# Minibinder design against a bacterial SRPBCC family protein

Target sequence: MKFSKEITINAPAEKVWDILAHKFTEVGSWARSIPHSVVNNEAQKVNNSPVGGRVCETSIGHISEEFIDYNEEGMTFSFKGVITSIMFSNVISTNTVEVIDENTSKVTVTPSIDLKVLGLLMYPLIRMSLSKTINEVLIDLKYFAENDRPSPEKLATQNNI

Starting binder sequence: SNFLNAIRMALIPNFNLDELKEALVEIVGWRGVMERVLPRLQRMLKDGAAKSGEELKRLKEQIEAAKFVIKGWDENYEFVKREVEKAS

Predicted starting complex, target first:
Amino acid sequence: MKFSKEITINAPAEKVWDILAHKFTEVGSWARSIPHSVVNNEAQKVNNSPVGGRVCETSIGHISEEFIDYNEEGMTFSFKGVITSIMFSNVISTNTVEVIDENTSKVTVTPSIDLKVLGLLMYPLIRMSLSKTINEVLIDLKYFAENDRPSPEKLATQNNI
Amino acid sequence: SNFLNAIRMALIPNFNLDELKEALVEIVGWRGVMERVLPRLQRMLKDGAAKSGEELKRLKEQIEAAKFVIKGWDENYEFVKREVEKAS
Repeated sequence: MKFSKEITINAPAEKVWDILAHKFTEVGSWARSIPHSVVNNEAQKVNNSPVGGRVCETSIGHISEEFIDYNEEGMTFSFKGVITSIMFSNVISTNTVEVIDENTSKVTVTPSIDLKVLGLLMYPLIRMSLSKTINEVLIDLKYFAENDRPSPEKLATQNNI
Repeated sequence: SNFLNAIRMALIPNFNLDELKEALVEIVGWRGVMERVLPRLQRMLKDGAAKSGEELKRLKEQIEAAKFVIKGWDENYEFVKREVEKAS
């Protein structure tokens, strides 16, 4: 299963890249679906990446997300999701930032997942769930990059802490 | 089964009514893709497109996999339809 989601952000591409790549381990500060995130000190750096990976707290547990490709000049990276599942394997996400103009950028997220038999049975539901999660991350990234603070929806997830 | 329904529920725990209704549309769309694939594979089998015993085996396996997936996606549809009815 492979698809892409994109969003246009009214912020310079370098600012968006800083949030996504240089502050890779800080995703939990702005993404509503990730209450907490921290550096994965066990993950090896790739192509002079800022870190080797991150560990994210999610609704399905802790997921290690580890770089498999990193390109600073091209403003693109790919990471693998290290997870044990009866539905899917080989979880990869590719993230790209493109310059539109000096104050506008486009972010594209492209997940790629190999589905086991049970995952194939659940394919439409898995796709809908993943698509919703990625769209919410992109909306929260846009808000954070444009406003320098977490979205209201992200803050709402924190009010019950 | 209760096991499969538990997995289905774990995939959509925070879907609101509009998202549940959208899921019904998406399931029909994906089923429609597979409904076009299955007759093509069955025509290939009937027309003798498989030129070896290995190709014939793979073609038959693809046909059975397509039938299996269509049945599973119809069950997903019925599951989500019940969740829409509960939320309505």

The site is a largely hydrophobic helical stretch of the target, from V117 to K132, plus loop residues I86 and M87. The 88-residue binder meets it with three helices and the loop after helix 1. All structures and binding effects here are computed, and none has been tested experimentally. Each trial is compared with the baseline, the best design so far.

Trial 1. Introduced into helix 3, A65I improves predicted affinity and becomes the baseline. Neither side chain touches the target consistently, so contacts do not explain the gain. Isoleucine may fill out the binder's own core.

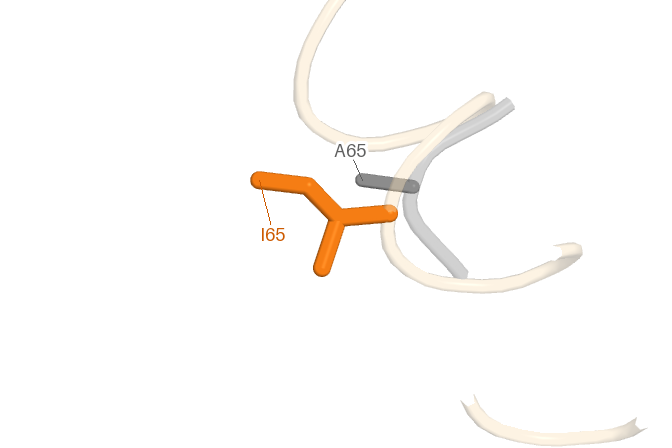
A65I, with no target residue near enough to draw; close-ups show old side chains in gray, new ones in orange and target residues in blue. Throughout, dashed lines are the polar contacts of just the one model drawn; the discussion ignores those that don't recur across predictions.

Trial 2. I12V, F15D and E19A together are predicted to destabilize the complex severely and are dropped. The variant cannot be placed reliably on the target. In the baseline, I12 grazes target L125, loop residue F15 lies against target M128, S129 and K132, and E19 forms a salt bridge with that lysine. Replacing the aromatic ring with a charge is a plausible cause, though it is not isolated.

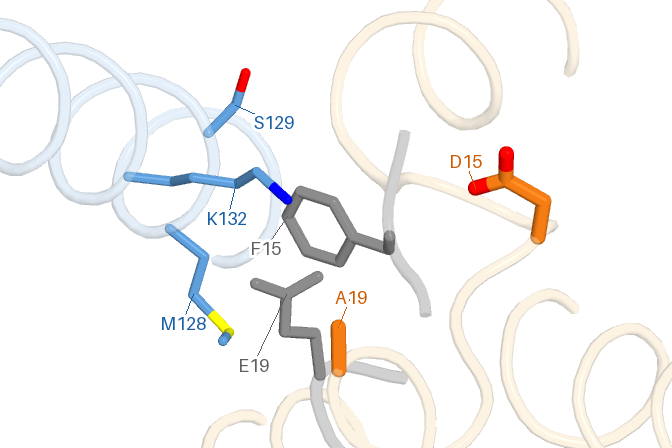
F15D and E19A, overlaid on the earlier design's pose, with target M128, S129 and K132.

Trial 3. The N14L/A23K mutant looks like a large step backward in predicted binding and is discarded. Its binding mode is uncertain. Baseline N14, in the loop, hydrogen-bonds through backbone to target K132, while A23 in helix 2 brushes target M128. Lysine may bring charge into a hydrophobic patch, but N14L could also contribute.

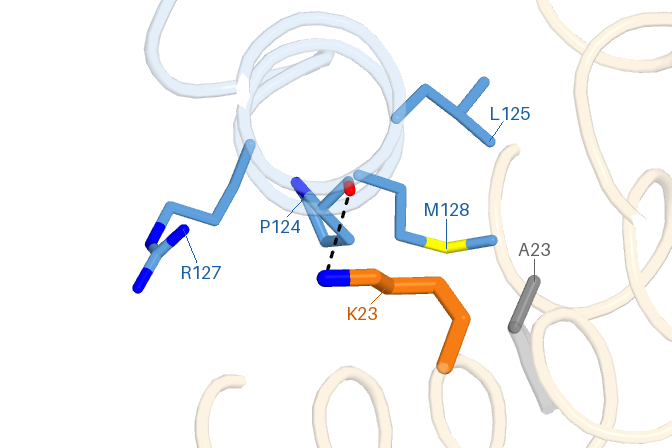
A23K with target P124, L125, R127 and M128.

Trial 4. Carrying P13K, A23L and E26R, the modeled complex appears more stable than the baseline, and all three are kept. L23 reaches target P124, L125 and M128, a nonpolar surface that alanine hardly met. R26 rests on target M128 as glutamate did, and loop position 13 stays off the interface. Binder I12 and W30 also gain packing. No single mutation can be credited.

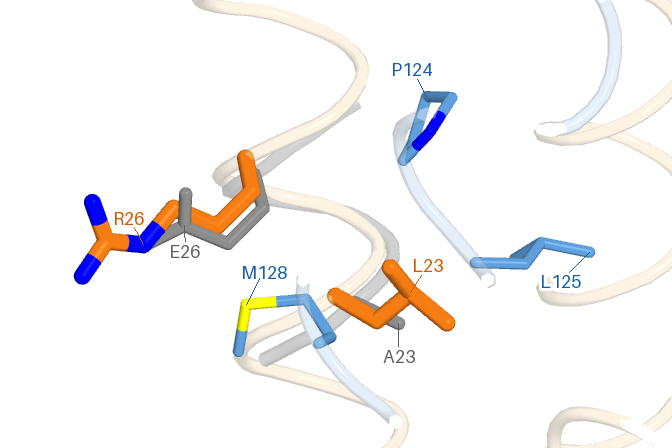
A23L and E26R with target P124, L125 and M128.

Trial 5. For the I7Y/F68R/V69W variant, predicted binding weakens, so the baseline stays. Y7 in helix 1 adds target I86 to its contacts with M87 and M122, and W69 in helix 3 extends from target L120 to L121. However, R68 loses the contacts phenylalanine made with target V117 and L121. Losing that hydrophobic cover, or crowding by the larger rings, may be responsible.

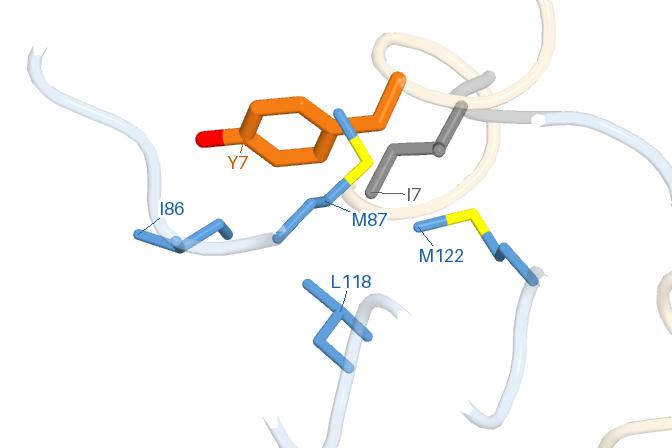
I7Y with target I86, M87, L118 and M122.

Trial 6. Introduced together, P39K and W73S raise predicted affinity and form the new baseline. W73 in helix 3 hydrogen-bonds to the target backbone at L120 and L121 and lies against L121, Y123 and P124, whereas serine only skims L121. Binder W30 takes over the bond to L120, while I27 gains target L125 and I65 gains target V117. The smaller residue may let its neighbors settle closer. Alternatively, removing a proline from helix 2, away from the target, may steady the fold.

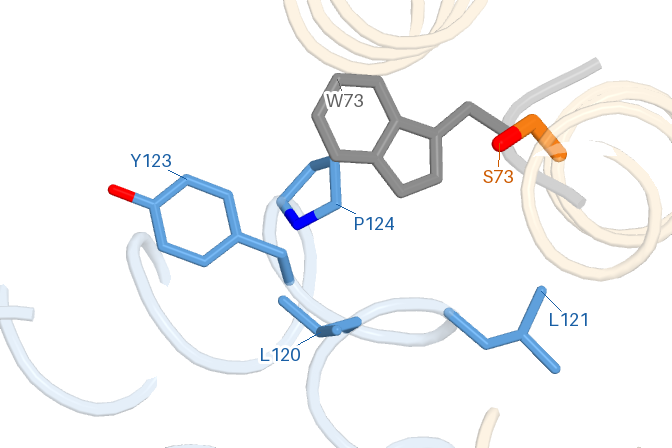
W73S with target L120, L121, Y123 and P124.

Trial 7. R26E leaves the predicted stability of the complex about unchanged and is not kept. Glutamate removes a like-charge pairing with target R127 and still leans on target M128. Charge seems to matter little here.

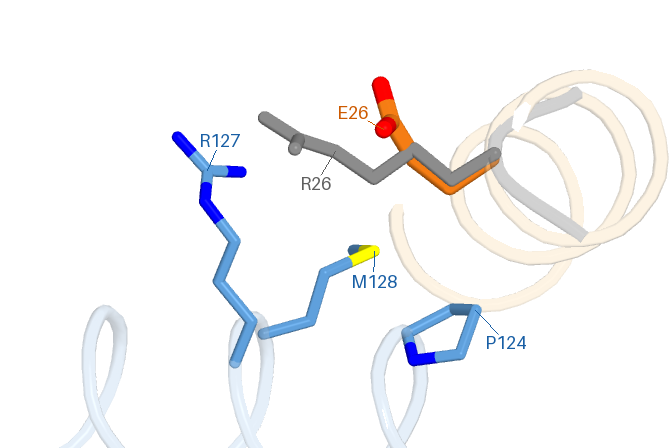
R26E with target P124, R127 and M128.

Trial 8. The F3S/I7E mutant looks like a wash in predicted binding, so the baseline stands. Serine gives up the F3 contact with target I86, and E7 touches I86 instead of target M87 and M122. Tolerance of both polar replacements suggests that this end of helix 1 is peripheral.

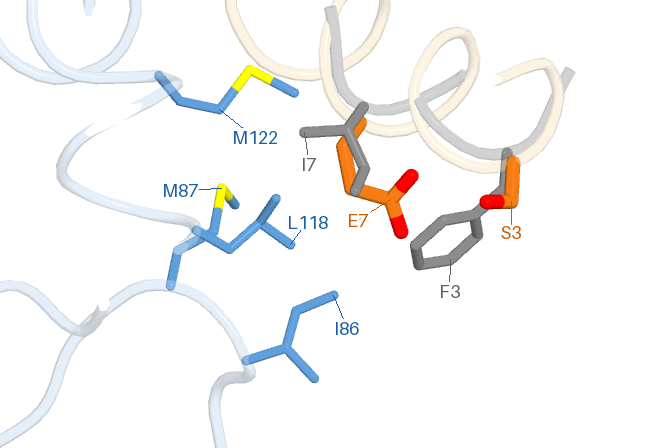
F3S and I7E with target I86, M87, L118 and M122.

Trial 9. Carrying E19Q, the modeled complex appears as stable as the baseline, which is retained. Glutamine in helix 2 still lies against target K132 but cannot form the salt bridge. That fits the modest value typical of exposed ion pairs.

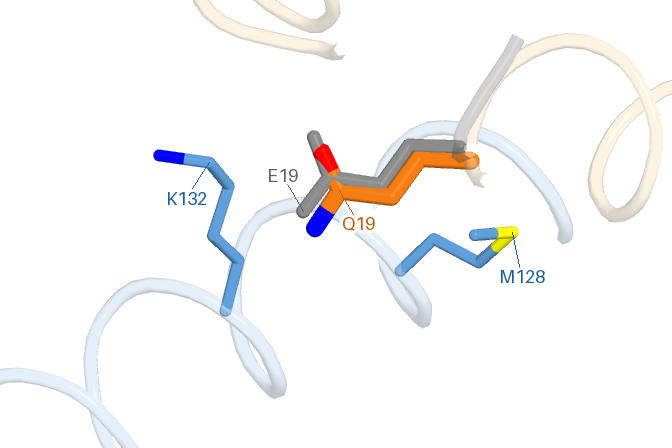
E19Q with target M128 and K132.

Trial 10. For the L23A variant, predicted binding strength holds, and L23 stays. Alanine keeps target M128 but loses P124 and L125, and the backbone hydrogen bond between binder L11 and target S129 disappears. Leucine is apparently dispensable in this background, which cautions against crediting it for trial 4.

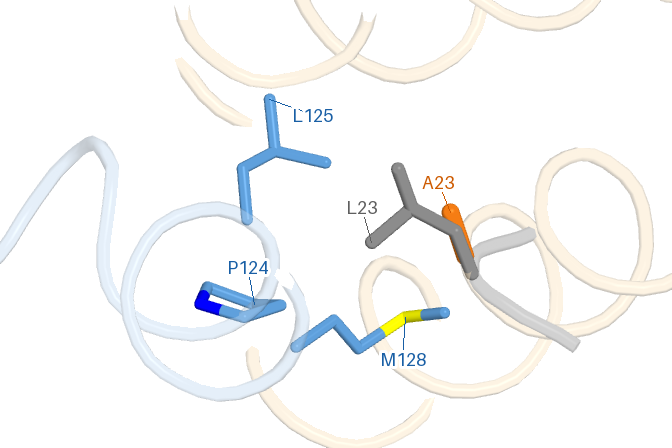
L23A with target P124, L125 and M128.

Trial 11. R8V, E22V and I65M together conserve predicted affinity and are not adopted. V8 in helix 1 keeps target M122 and L125, and V22 in helix 2 keeps target M128, suggesting that the original charged residues contribute mainly through their carbon chains. M65 reaches target L120 as well as V117, while binder N76 loses its contacts with target L121 and L125.

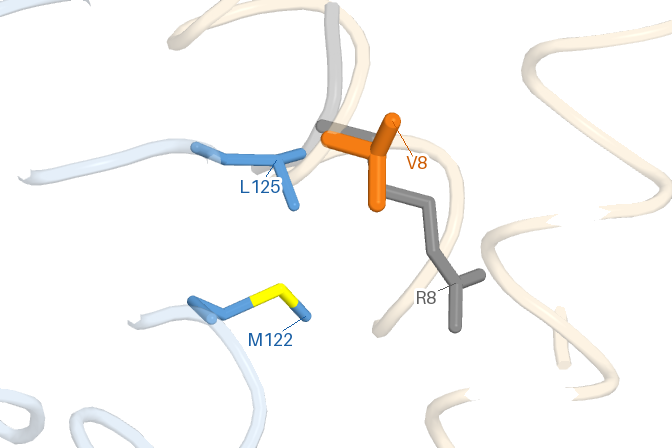
R8V with target M122 and L125.

Trial 12. E22D with I27V has little predicted effect on the complex, and the baseline remains. Both shorten helix 2 side chains. D22 still meets target M128, while V27 keeps target P124 but loses L125. This face seems to tolerate modest trimming.

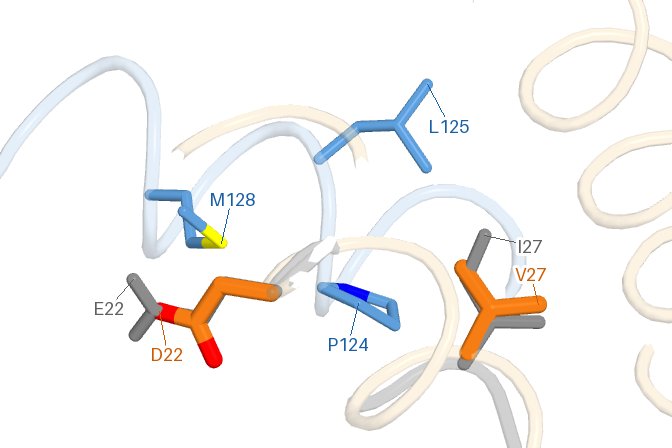
E22D and I27V with target P124, L125 and M128.

Trial 13. The R26K mutant looks level with the baseline in predicted binding and is set aside. Lysine only grazes target P124 and M128 and avoids arginine's close approach to target R127. As in trial 7, relieving that pairing brings no evident benefit.

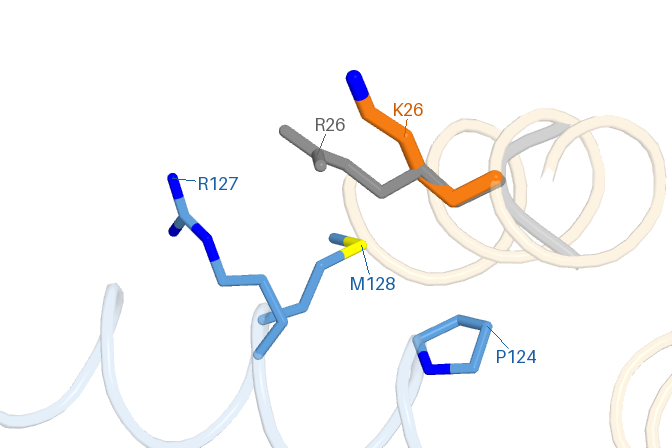
R26K with target P124, R127 and M128.

Trial 14. Carrying I7L and L23F, the modeled complex appears far less stable than the baseline, and both are dropped. L7 adds target L118 to M87 and M122, and F23 meets the same target residues as leucine. Elsewhere, binder L4 loses target M122, N76 loses target L125, and the backbone bond between L11 and target S129 breaks. A rigid ring at 23 may wedge the surfaces apart, although I7L cannot be excluded.

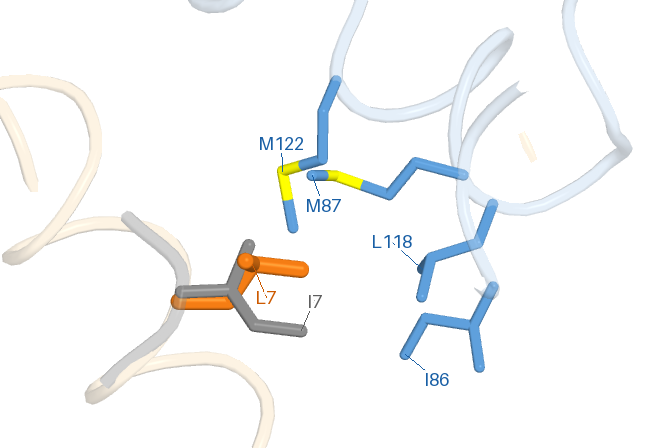
I7L with target I86, M87, L118 and M122.

Trial 15. For the N14H variant, predicted binding is about the same, so N14 stays. Histidine preserves the hydrogen bond to target K132, consistent with a backbone interaction that does not require asparagine.

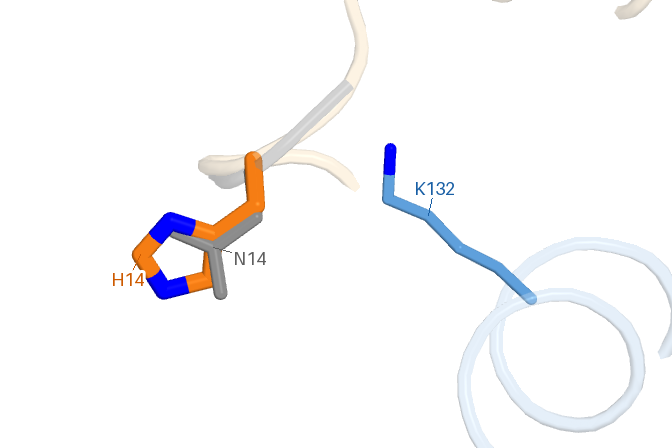
N14H with target K132.

Trial 16. Introduced together, F3D, L11G and N76A lower predicted affinity and are not kept. L11 in helix 1 contacts target M122, L125 and I126 and hydrogen-bonds to S129, whereas glycine only skims L125 and S129. D3 loses target I86, and A76 loses target L125 and the bond to the L121 backbone. Binder R8, I12 and I27 also leave target L125. Since the F3 and N76 contacts were expendable in trials 8 and 11, L11G is the likeliest cause: glycine removes packing and tends to weaken helices.

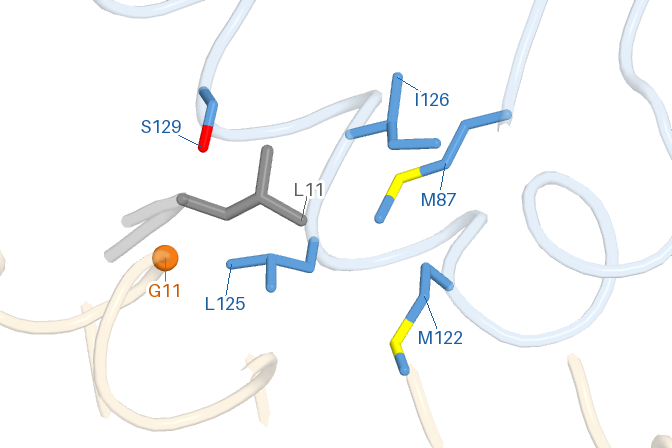
L11G with target M87, M122, L125, I126 and S129.

The best design comes from trial 6 and carries P13K, A23L, E26R, P39K, A65I and W73S. It is predicted to bind far better than the start, with a confidently modeled interface.

Final binder sequence: SNFLNAIRMALIKNFNLDELKELLVRIVGWRGVMERVLKRLQRMLKDGAAKSGEELKRLKEQIEIAKFVIKGSDENYEFVKREVEKAS

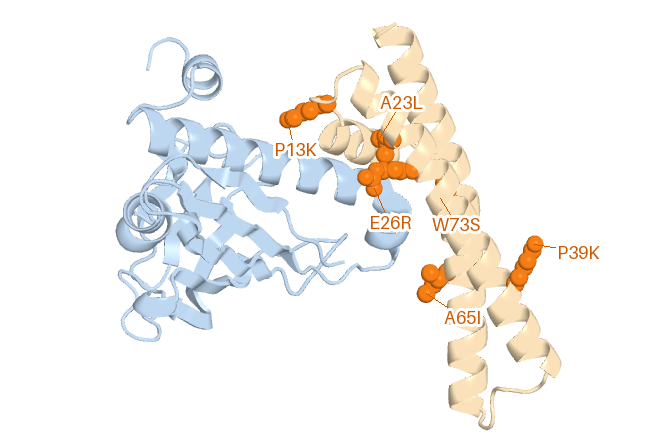
The final complex, with the target pale blue, the binder pale orange and side chains that differ from the start as orange spheres.

The predictions favor close hydrophobic coverage of the target from V117 to M128. The likely anchors are binder L11 against target M122, L125 and I126, F15 against target M128 to K132, and F68 against target V117 and L121, although each was only changed alongside other residues. Binder W30 adds ring packing at target Y123 and P124 and a hydrogen bond to the L120 backbone.

Around these, the models favor isoleucine over alanine at binder position 65, serine at 73 paired with lysine at 39, and alanine or leucine at 23. Positions 8, 22 and 26 accept varied side chains, and the salt bridge from 19 appears optional. Going by the weaker combinations, avoid glycine at 11, charge at 15, 23 or 68, and an aromatic ring at 23.